The binder in this tutorial, a nanobody, covers a mostly helical surface on an antitoxin SocA-like Panacea domain-containing protein from Alphaproteobacteria. Hydrophobic side chains lie there among polar and charged ones. Every structure and binding outcome here comes from computation, and none has been measured in an experiment.

The target sequence, which may be one domain of the protein, is: MPNHKAVAIANEFLKLRADNTWPRQMYIQKLCHIANGWMLAVSGQPLIEEVPEAWDNGPVFRSIWKHIKEYGYRGQYNTLMDPDNQNVVEEQLTDDEKQVIKHVWDKYGHLSAAKLSQLTHEPNTPWEKAYFNKGRNSPLDLDDIKNHYIDLAMAGRAGV

The starting nanobody is: DVQLQESGGGSVQAGGSLTLSCTASGLINLFHIMGWYRQAPGKERELIATILRSGRAKYKDSVQGRFIITRDNTGDNTKSTVTLQMNRLKPEDTAVYYCNTDDLQTLEETWGQGTRVTVSS

In silico complex, binder last:
């Protein structure tokens, strides 16, 4: 089902990371934002049920931030677990959604923090528009996100 | 592998309309963008319309408002048909039109063999 909980999508990246060191939250947040943008562009539907907010250090899904603040990372690979049942917060993903997550991990998941920051909250991004037009911690505009990633998808055409 | 089958070329008087069709089959996925290029004699091949699996399209300025690209994706991601409706054709639209697909993830391209469109004065 499209429109997944942000925490569930964060866990897809944390499982792919498969690392017992402490995750950098903003790195995971940026991957989730990028995945949501690509899903909007290529499918027309969002991947994540909430929109991110324009925080000082980049786009943030508040539910991810709140979960980490309240419960932290748990388990062998530092995932986001339901505190009541100790299970990783997961949702069933379609093949298309899995493909978007794989695409984002393969393309972005090994970039430096500086490069990922450049892609997600520098000039001409949906983050910049929200941050400077609506203010700190304001929600990003979903159409701005969609159009940004449509432009990225179209810019990759060969032969132009 | 992706296979492309093009159809629809031909000759028409200026002001007329033609419809081009392209069916892509094989391993079509969410990241396969499709589109139409054209190449007039002595000119470089140019992208004129492109469409994402979502149906979102972009056009070259010279065809904007006259050409309409649409995309129909059959279930199971095994087949996509892209249609280019060309209206109010001009002699400048005379070219060989090529269907193309590009996998945005792998950057692999597949090209059709081309179909000739001739627009007479």
């Amino acid at each position: 089902m499209p429109n997944h909980k942000a925490v569930a999508i964060a866990n897809e990246f944390l499982k792919l990371r498969a690392d017992n060191t402490w995750p950098r939250q903003m790195y995971i947040q940026k991957l989730c934002h990028i995945a949501n943008g690509w899903m909007l562009a290529v499918s027309g539907q969002p991947l994540i049920e909430e929109v991110p907010e324009a925080w000082d250090n980049g786009p943030v899904f508040r539910s991810i931030w709140k979960h980490i603040k309240e419960y932290g990372y748990r388990g062998q690979y530092n995932t986001l677990m339901d505190p009541d049942n100790q299970n990783v917060v997961e949702e069933q993903l379609t093949d298309d959604e899995k493909q978007v997550i794989k695409h984002v991990w393969d393309k972005y998941g090994h970039l430096s923090a500086a490069k990922l920051s450049q892609l997600t909250h520098e000039p001409n991004t949906p983050w910049e528009k929200a941050y400077f037009n609506k203010g700190r911690n304001s929600p990003l505009d979903l159409d701005d996100i969609k159009n940004h990633y449509i432009d990225l998808a179209m810019a990759g055409r060969a032969g132009v | 592998d992706v296979q492309l089958q093009e159809s629809g070329g031909g000759s028409v008087q200026a002001g007329g309309s033609l419809t081009l069709s392209c069916t892509a089959s094989g391993l079509i996925n969410l990241f396969h963008i499709m589109g139409w290029y054209r190449q007039a004699p002595g000119k470089e091949r140019e992208l004129i319309a492109t469409i994402l699996r979502s149906g979102r399209a972009k056009y070259k300025d010279s065809v904007q408002g006259r050409f309409i690209i649409t995309r129909d994706n059959t279930g199971d991601n095994t087949k996509s048909t892209v249609t280019l409706q060309m209206n109010r054709l001009k002699p400048e639209d005379t070219a060989v039109y090529y269907c193309n697909t590009d996998d945005l993830q792998t950057l692999e391209e597949t090209w059709g063999q081309g179909t000739r469109v001739t627009v007479s004065s």

Residues are numbered sequentially along each chain, with no antibody numbering scheme. Each design is made from, and compared with, the best so far, called the working design.

What would you expect F31->A, R53->Y and K58->R together to do to binding? They are predicted to weaken it greatly, and no reliable pose emerges. Beforehand, the binder's F31 in CDR1 lies against the target's W38, V42, Q99, V100 and H103. In CDR2, R53 only grazes the target's V42, while K58 pairs with its D151 and rests on M154. Stripping F31 down to a methyl group could be costly, but the three mutations cannot be judged separately here.

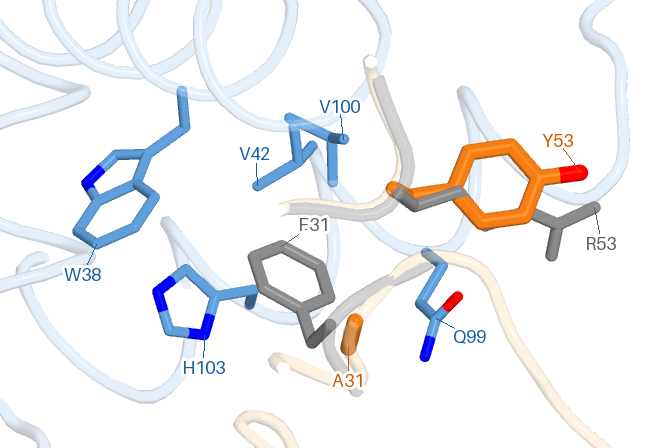
F31->A and R53->Y are overlaid on the earlier pose near target W38, V42 and H103, with old side chains gray, new ones orange and target residues blue. These views use one predicted model apiece and draw its polar contacts as dashes; the text counts only contacts that most of the models share.

Is there any benefit from L30->F? None: it is a large predicted liability, with no dependable pose. The binder's L30, in CDR1, sits against the target's V42, S43 and D96, and its backbone hydrogen bonds to Q99. Phenylalanine is hydrophobic too, so the likely trouble is fitting a broad, rigid ring into this space.

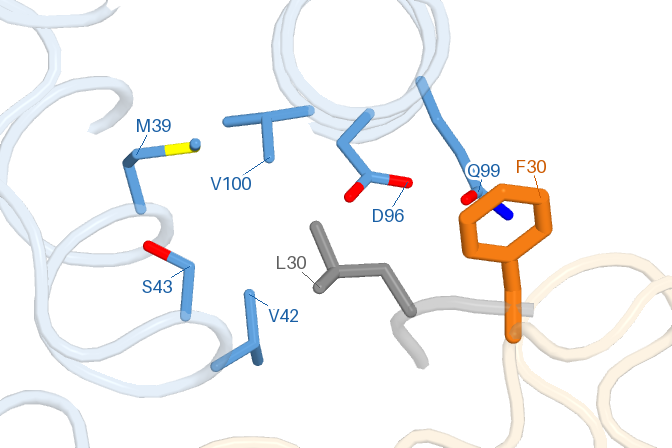
L30->F is overlaid on the earlier pose near target V42, S43 and D96.

Should you worry about L30->E? Yes, binding is predicted to worsen sharply, and again the model finds no convincing pose. Glutamate would put a negative charge beside the target's hydrophobic V42 and acidic D96, which probably suits neither.

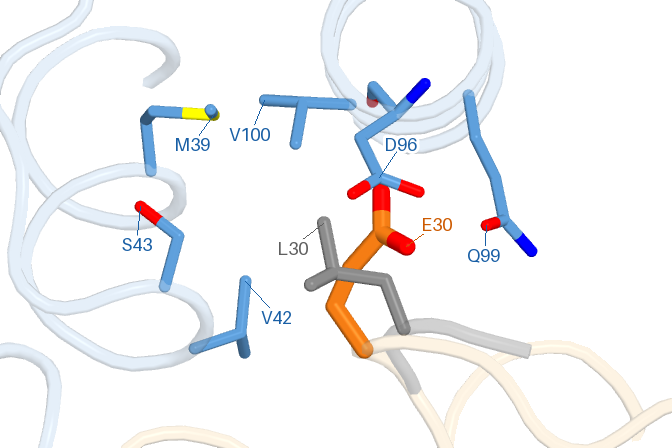
L30->E is overlaid on the earlier pose near target V42, D96 and Q99.

After R56->A, does the binder hold the target more or less tightly? More tightly, the model predicts. The arginine in CDR2 hydrogen bonds to the target's N147 and leans on I150. Alanine gives up the bond but still touches I150, while the binder's I33 loses contact with M154. These losses do not explain the gain, though a small nonpolar group may be cheaper to hold against I150 than a long, charged one. R56->A enters the working design.

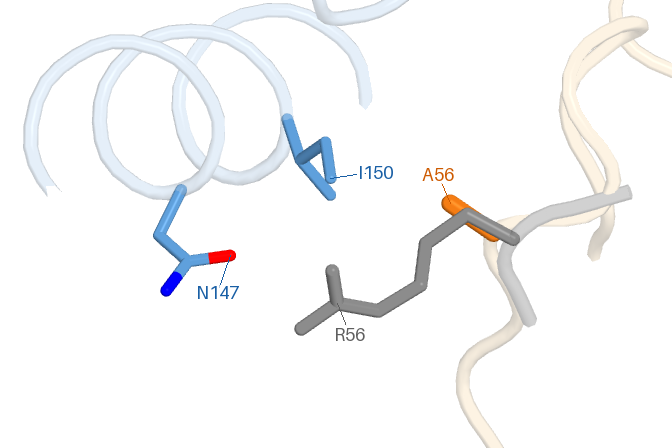
R56->A is shown with target N147 and I150.

Do I33->Q, S54->V and Q105->G together weaken binding? Yes, by a wide margin in the prediction. Position 33 in CDR1 still meets the target's R157, but glycine at 105 in CDR3 nearly lets go of H103. In CDR2, S54 had hydrogen bonded to the backbones of the target's A41 and V42, and valine stays against both with neither bond. The binder's T50 also slips off M154. The missing bonds are a plausible cause, although any of the mutations could contribute.

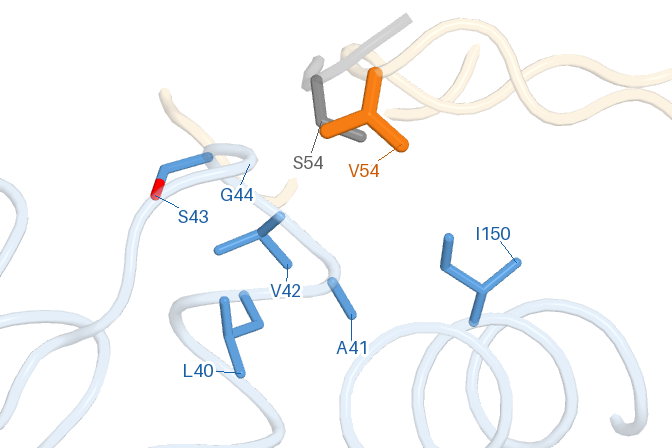
S54->V is shown with target A41, V42 and S43.

Does I33->Q alone help or hurt? It is predicted to hurt, though less than the triple mutation, which suggests that the changes at 54 or 105 added a cost. Glutamine rests on the target's R157 just as isoleucine does, and the binder's Q105 even gains a hydrogen bond to Q99. The contacts leave the decline unexplained, but a polar amide may be awkward to bury here.

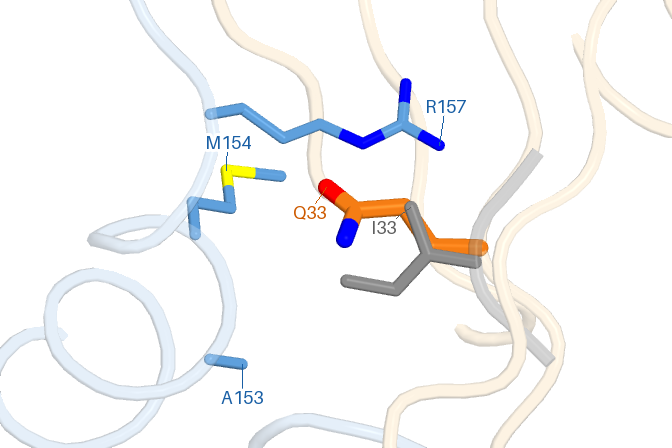
I33->Q is shown with target A153, M154 and R157.

What do you think D102->Y does to the strength of binding? It probably strengthens it, according to the model. The aspartate in CDR3 forms a salt bridge with the target's R157, whereas tyrosine lies against G156 and R157 and hydrogen bonds to the G156 backbone. Elsewhere, the binder's I33 reaches A153, its L104 reaches W38, and its M34 backbone bonds to R157, while L30 leaves S43 and L47 leaves R157. The gain could come from the new contacts or from shedding an acid that is costly to pull out of water. D102->Y is carried forward.

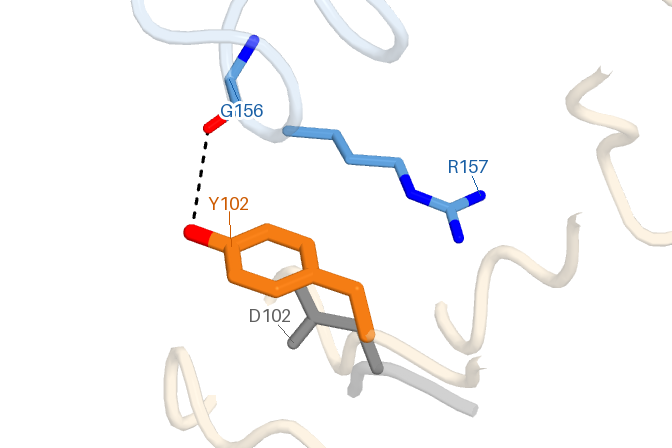
D102->Y is shown with target G156 and R157.

Does binding gain anything from L30->I, I33->A and Q105->S? Yes, there is a predicted benefit. Isoleucine at 30 keeps the target's V42 and D96 and adds the hydrophobic M39 and V100, though the backbone bond to Q99 goes. Alanine at 33 leaves A153 and hardly reaches R157, and serine at 105 adds a hydrogen bond to H103. The binder's L47 returns to R157, while M34's bond to R157 and L104's contact with W38 disappear. A closer fit at 30 and the new bond at 105 may both help, but neither is tested alone. All three mutations join the working design.

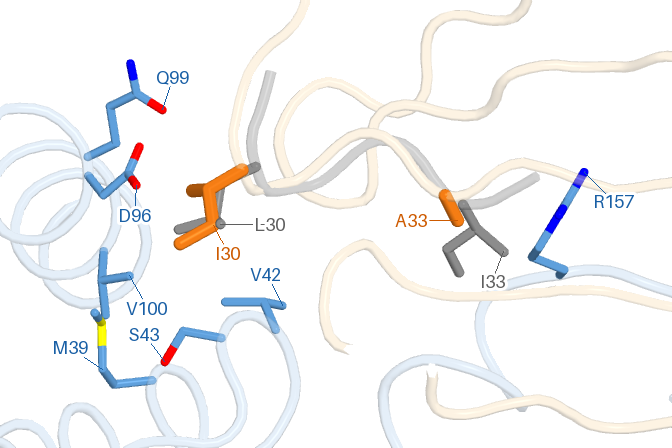
L30->I and I33->A are shown with target M39, V42, V100 and R157.

Is F31->L cause for concern? No, it seems to leave predicted binding alone, so the working design keeps F31. Leucine holds the target's Q99 and H103 but loses W38, V42 and V100, and the binder's S105 loses its bond to H103. Meanwhile, the binder's L104 moves onto W38 and its I30 onto S43, which may compensate. With these neighbors, an aromatic ring appears optional.

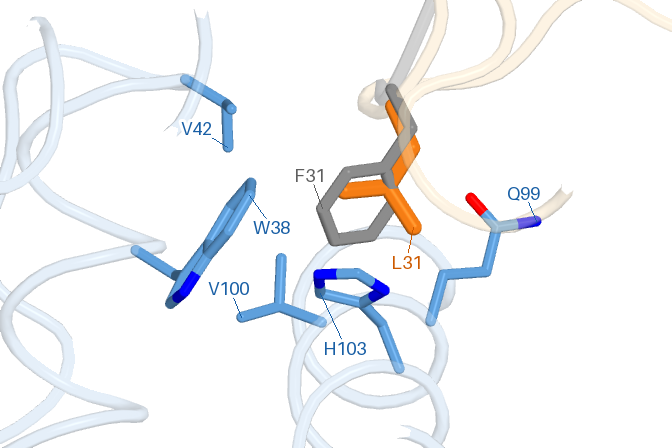
F31->L is shown with target W38, V42, Q99, V100 and H103.

With K58->R on its own, is the grip tighter or looser? Apparently neither: computed binding is about the same, and lysine stays. By now K58 touches the target's M154 without pairing with D151. Arginine keeps that contact and restores the salt bridge, perhaps gaining little because water solvates the charges well. This suggests that the earlier triple mutation containing K58->R suffered at 31 or 53, although the background has since changed.

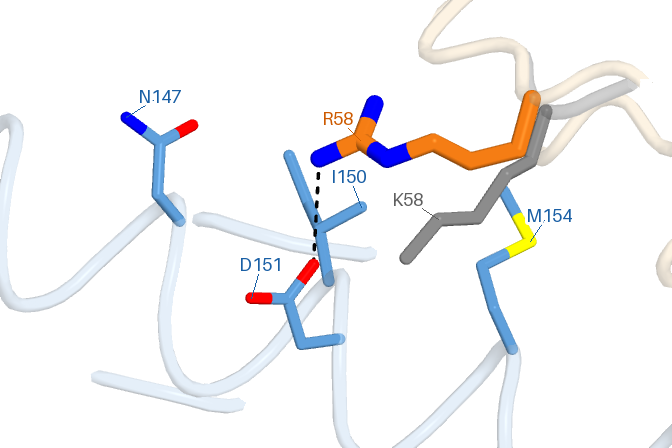
K58->R is shown with target D151 and M154.

Do I30->Y, A57->W and Y102->E weaken binding? Yes, the predicted loss is large. Tyrosine at 30 trades the target's V100 for S43, and tryptophan at 57 in CDR2 only brushes M154, as alanine does. Glutamate at 102 forms a salt bridge with R157 but loses G156. The binder's R53 also loses the salt bridge it has by now formed with D96, and L52 and L104 come off A153. A ring at 30 and an acid at 102 both echo earlier, weaker designs, but the blame cannot be divided.

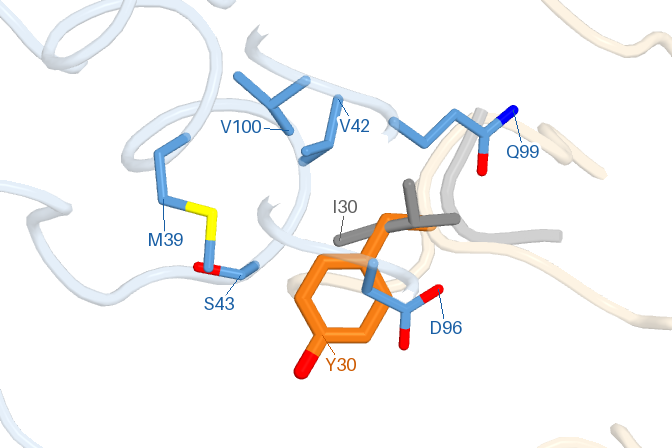
I30->Y is shown with target M39, V42, D96 and V100.

Does S54->L help or hurt? It hurts badly in the prediction. Leucine still touches the target's V42 and S43, but the hydrogen bonds to the A41 and V42 backbones vanish, as does the salt bridge from the binder's R53 to D96. Valine lost the same hydrogen bonds. Serine's small size and hydroxyl probably let CDR2 nestle against the target's main chain in a way these hydrophobic side chains cannot.

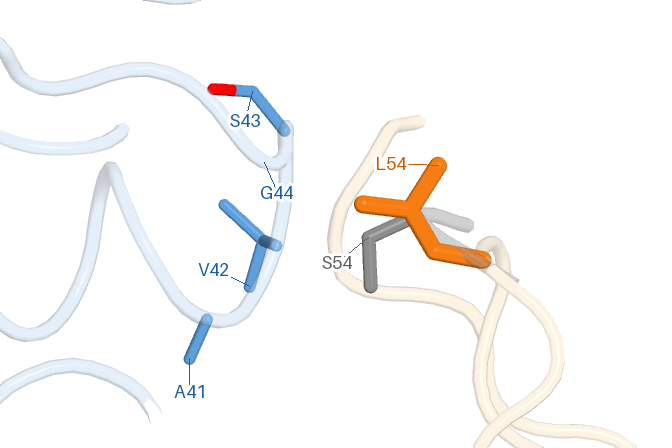
S54->L is shown with target A41, V42 and S43.

What change, if any, would you expect from N29->S? Probably none: modelled binding is about level, and N29 remains. In the working design this CDR1 residue only skims the target's Q99, and serine does likewise. The binder's N77 gains a hydrogen bond to D96 and its I30 touches S43, with no evident reward. A swap between small polar residues at the rim seems to matter little.

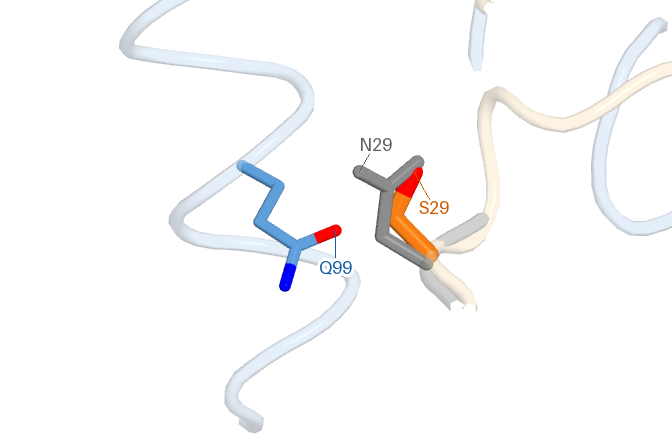
N29->S is shown with target Q99.

Is there anything to gain from A57->I? The model predicts neither benefit nor harm, so alanine stays. Isoleucine makes only glancing contact with the target's M154, like alanine and tryptophan before it. The binder's I30 gains S43 while its L52 loses A153. Position 57 seems poorly placed to turn extra bulk into packing.

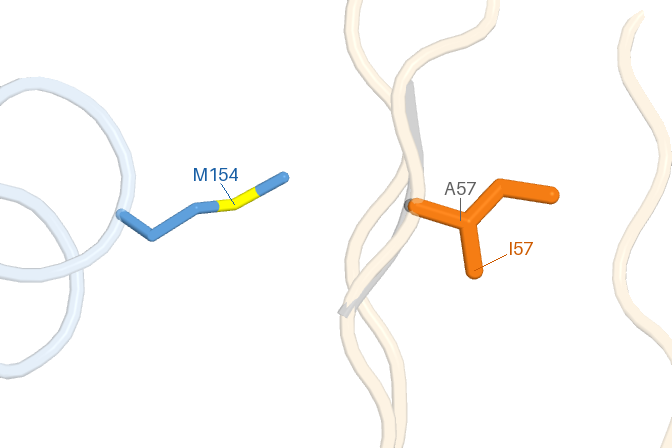
A57->I is shown with target M154.

Should Y102->R worry you? No, predicted binding holds about steady, and the mutation is not adopted. Arginine keeps the hydrogen bond to the target's G156 backbone and still lies along R157, though it no longer rests on G156. Even a positive charge beside R157 appears tolerable, perhaps because flexible side chains can turn their charged tips apart.

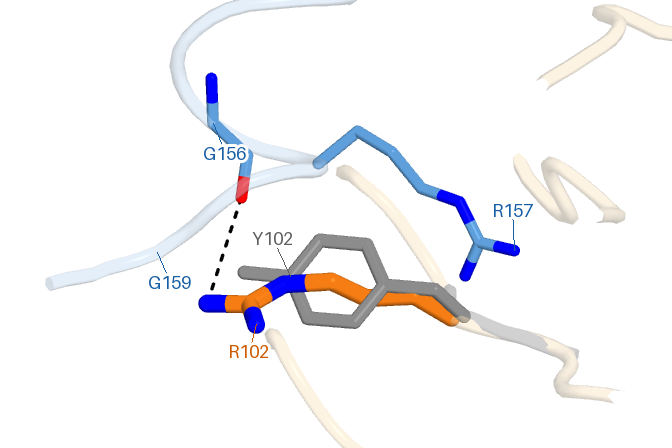
Y102->R is shown with target G156 and R157.

After Y102->G, does the nanobody bind more or less strongly? Neither, by the prediction, and Y102 is retained. Glycine loses the target's G156 and scarcely meets R157, while the binder's N100 gains a backbone bond to R157 and its L47 reaches A158. Since tyrosine, arginine and glycine fare alike, the earlier gain at 102 may owe more to removing aspartate than to adding a ring.

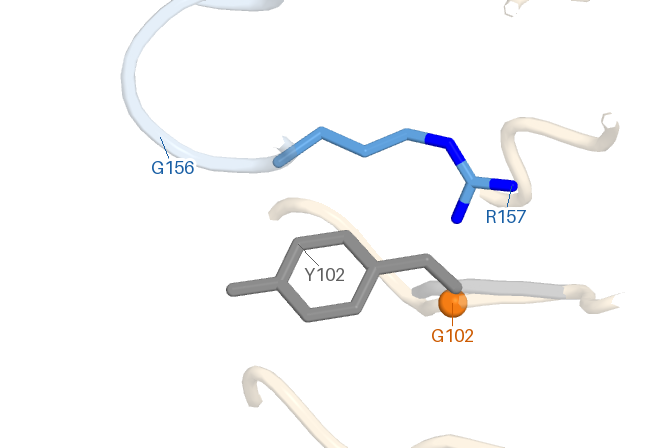
Y102->G is shown with target G156 and R157.

Do T50->W, R53->I and A57->I together weaken binding? Yes, they are predicted to. Tryptophan at 50 in CDR2 still covers the target's M154 and R157 but lacks threonine's hydrogen bond to R157. Isoleucine at 53 forfeits the salt bridge with D96, and position 57 stays marginal. The binder's L47 also leaves R157, and its L52 leaves A153. Because A57->I is neutral alone, the cost probably arises at 50, 53 or both.

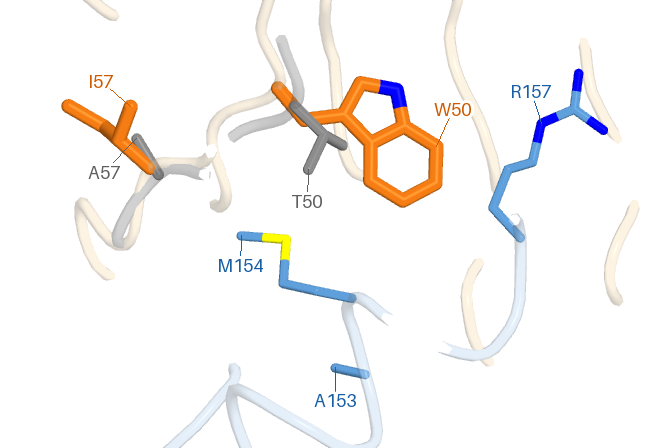
T50->W and A57->I are shown with target A153, M154 and R157.

The best design overall carries L30->I, I33->A, R56->A, D102->Y and Q105->S. It is predicted to bind far better than the starting nanobody, and the model is confident of its interface.

Its sequence is: DVQLQESGGGSVQAGGSLTLSCTASGLINIFHAMGWYRQAPGKERELIATILRSGAAKYKDSVQGRFIITRDNTGDNTKSTVTLQMNRLKPEDTAVYYCNTYDLSTLEETWGQGTRVTVSS

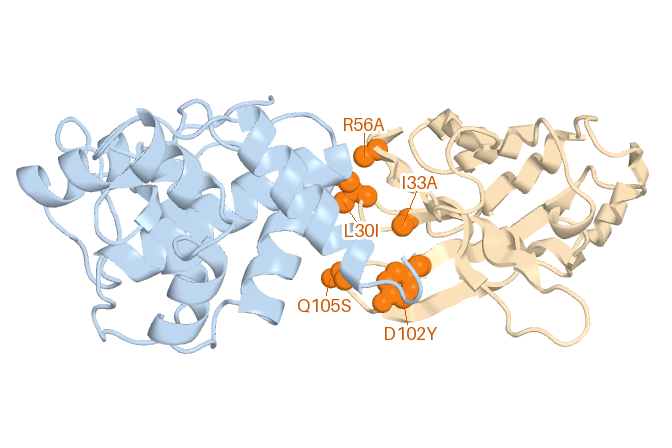
The final complex is shown with the target pale blue, the binder pale orange and side chains that differ from the start as orange spheres.

So what does this target want from a binder? Against its patch of W38, M39, V42 and V100, the predictions favor a branched aliphatic residue at binder position 30, with phenylalanine or leucine beside it at 31. They favor serine at 54, bonded to the target's A41 and V42 backbones, and a small alanine at 56 against I150. The best design also uses L52 and L104 on the target's A153, T50 and N100 to hydrogen bond with R157, R53 to pair with D96, and S105 to bond with H103, although none of these is tested alone.

The predictions disfavor rings or an acid at 30, glutamine at 33, bulky hydrophobic residues at 54 and, probably, an acid at 102, where tyrosine, arginine and glycine all serve. The single substitutions tried at 29, 57 and 58 make little difference. On this surface, the modelled designs gain more from side chains that fit than from extra bulk or another salt bridge.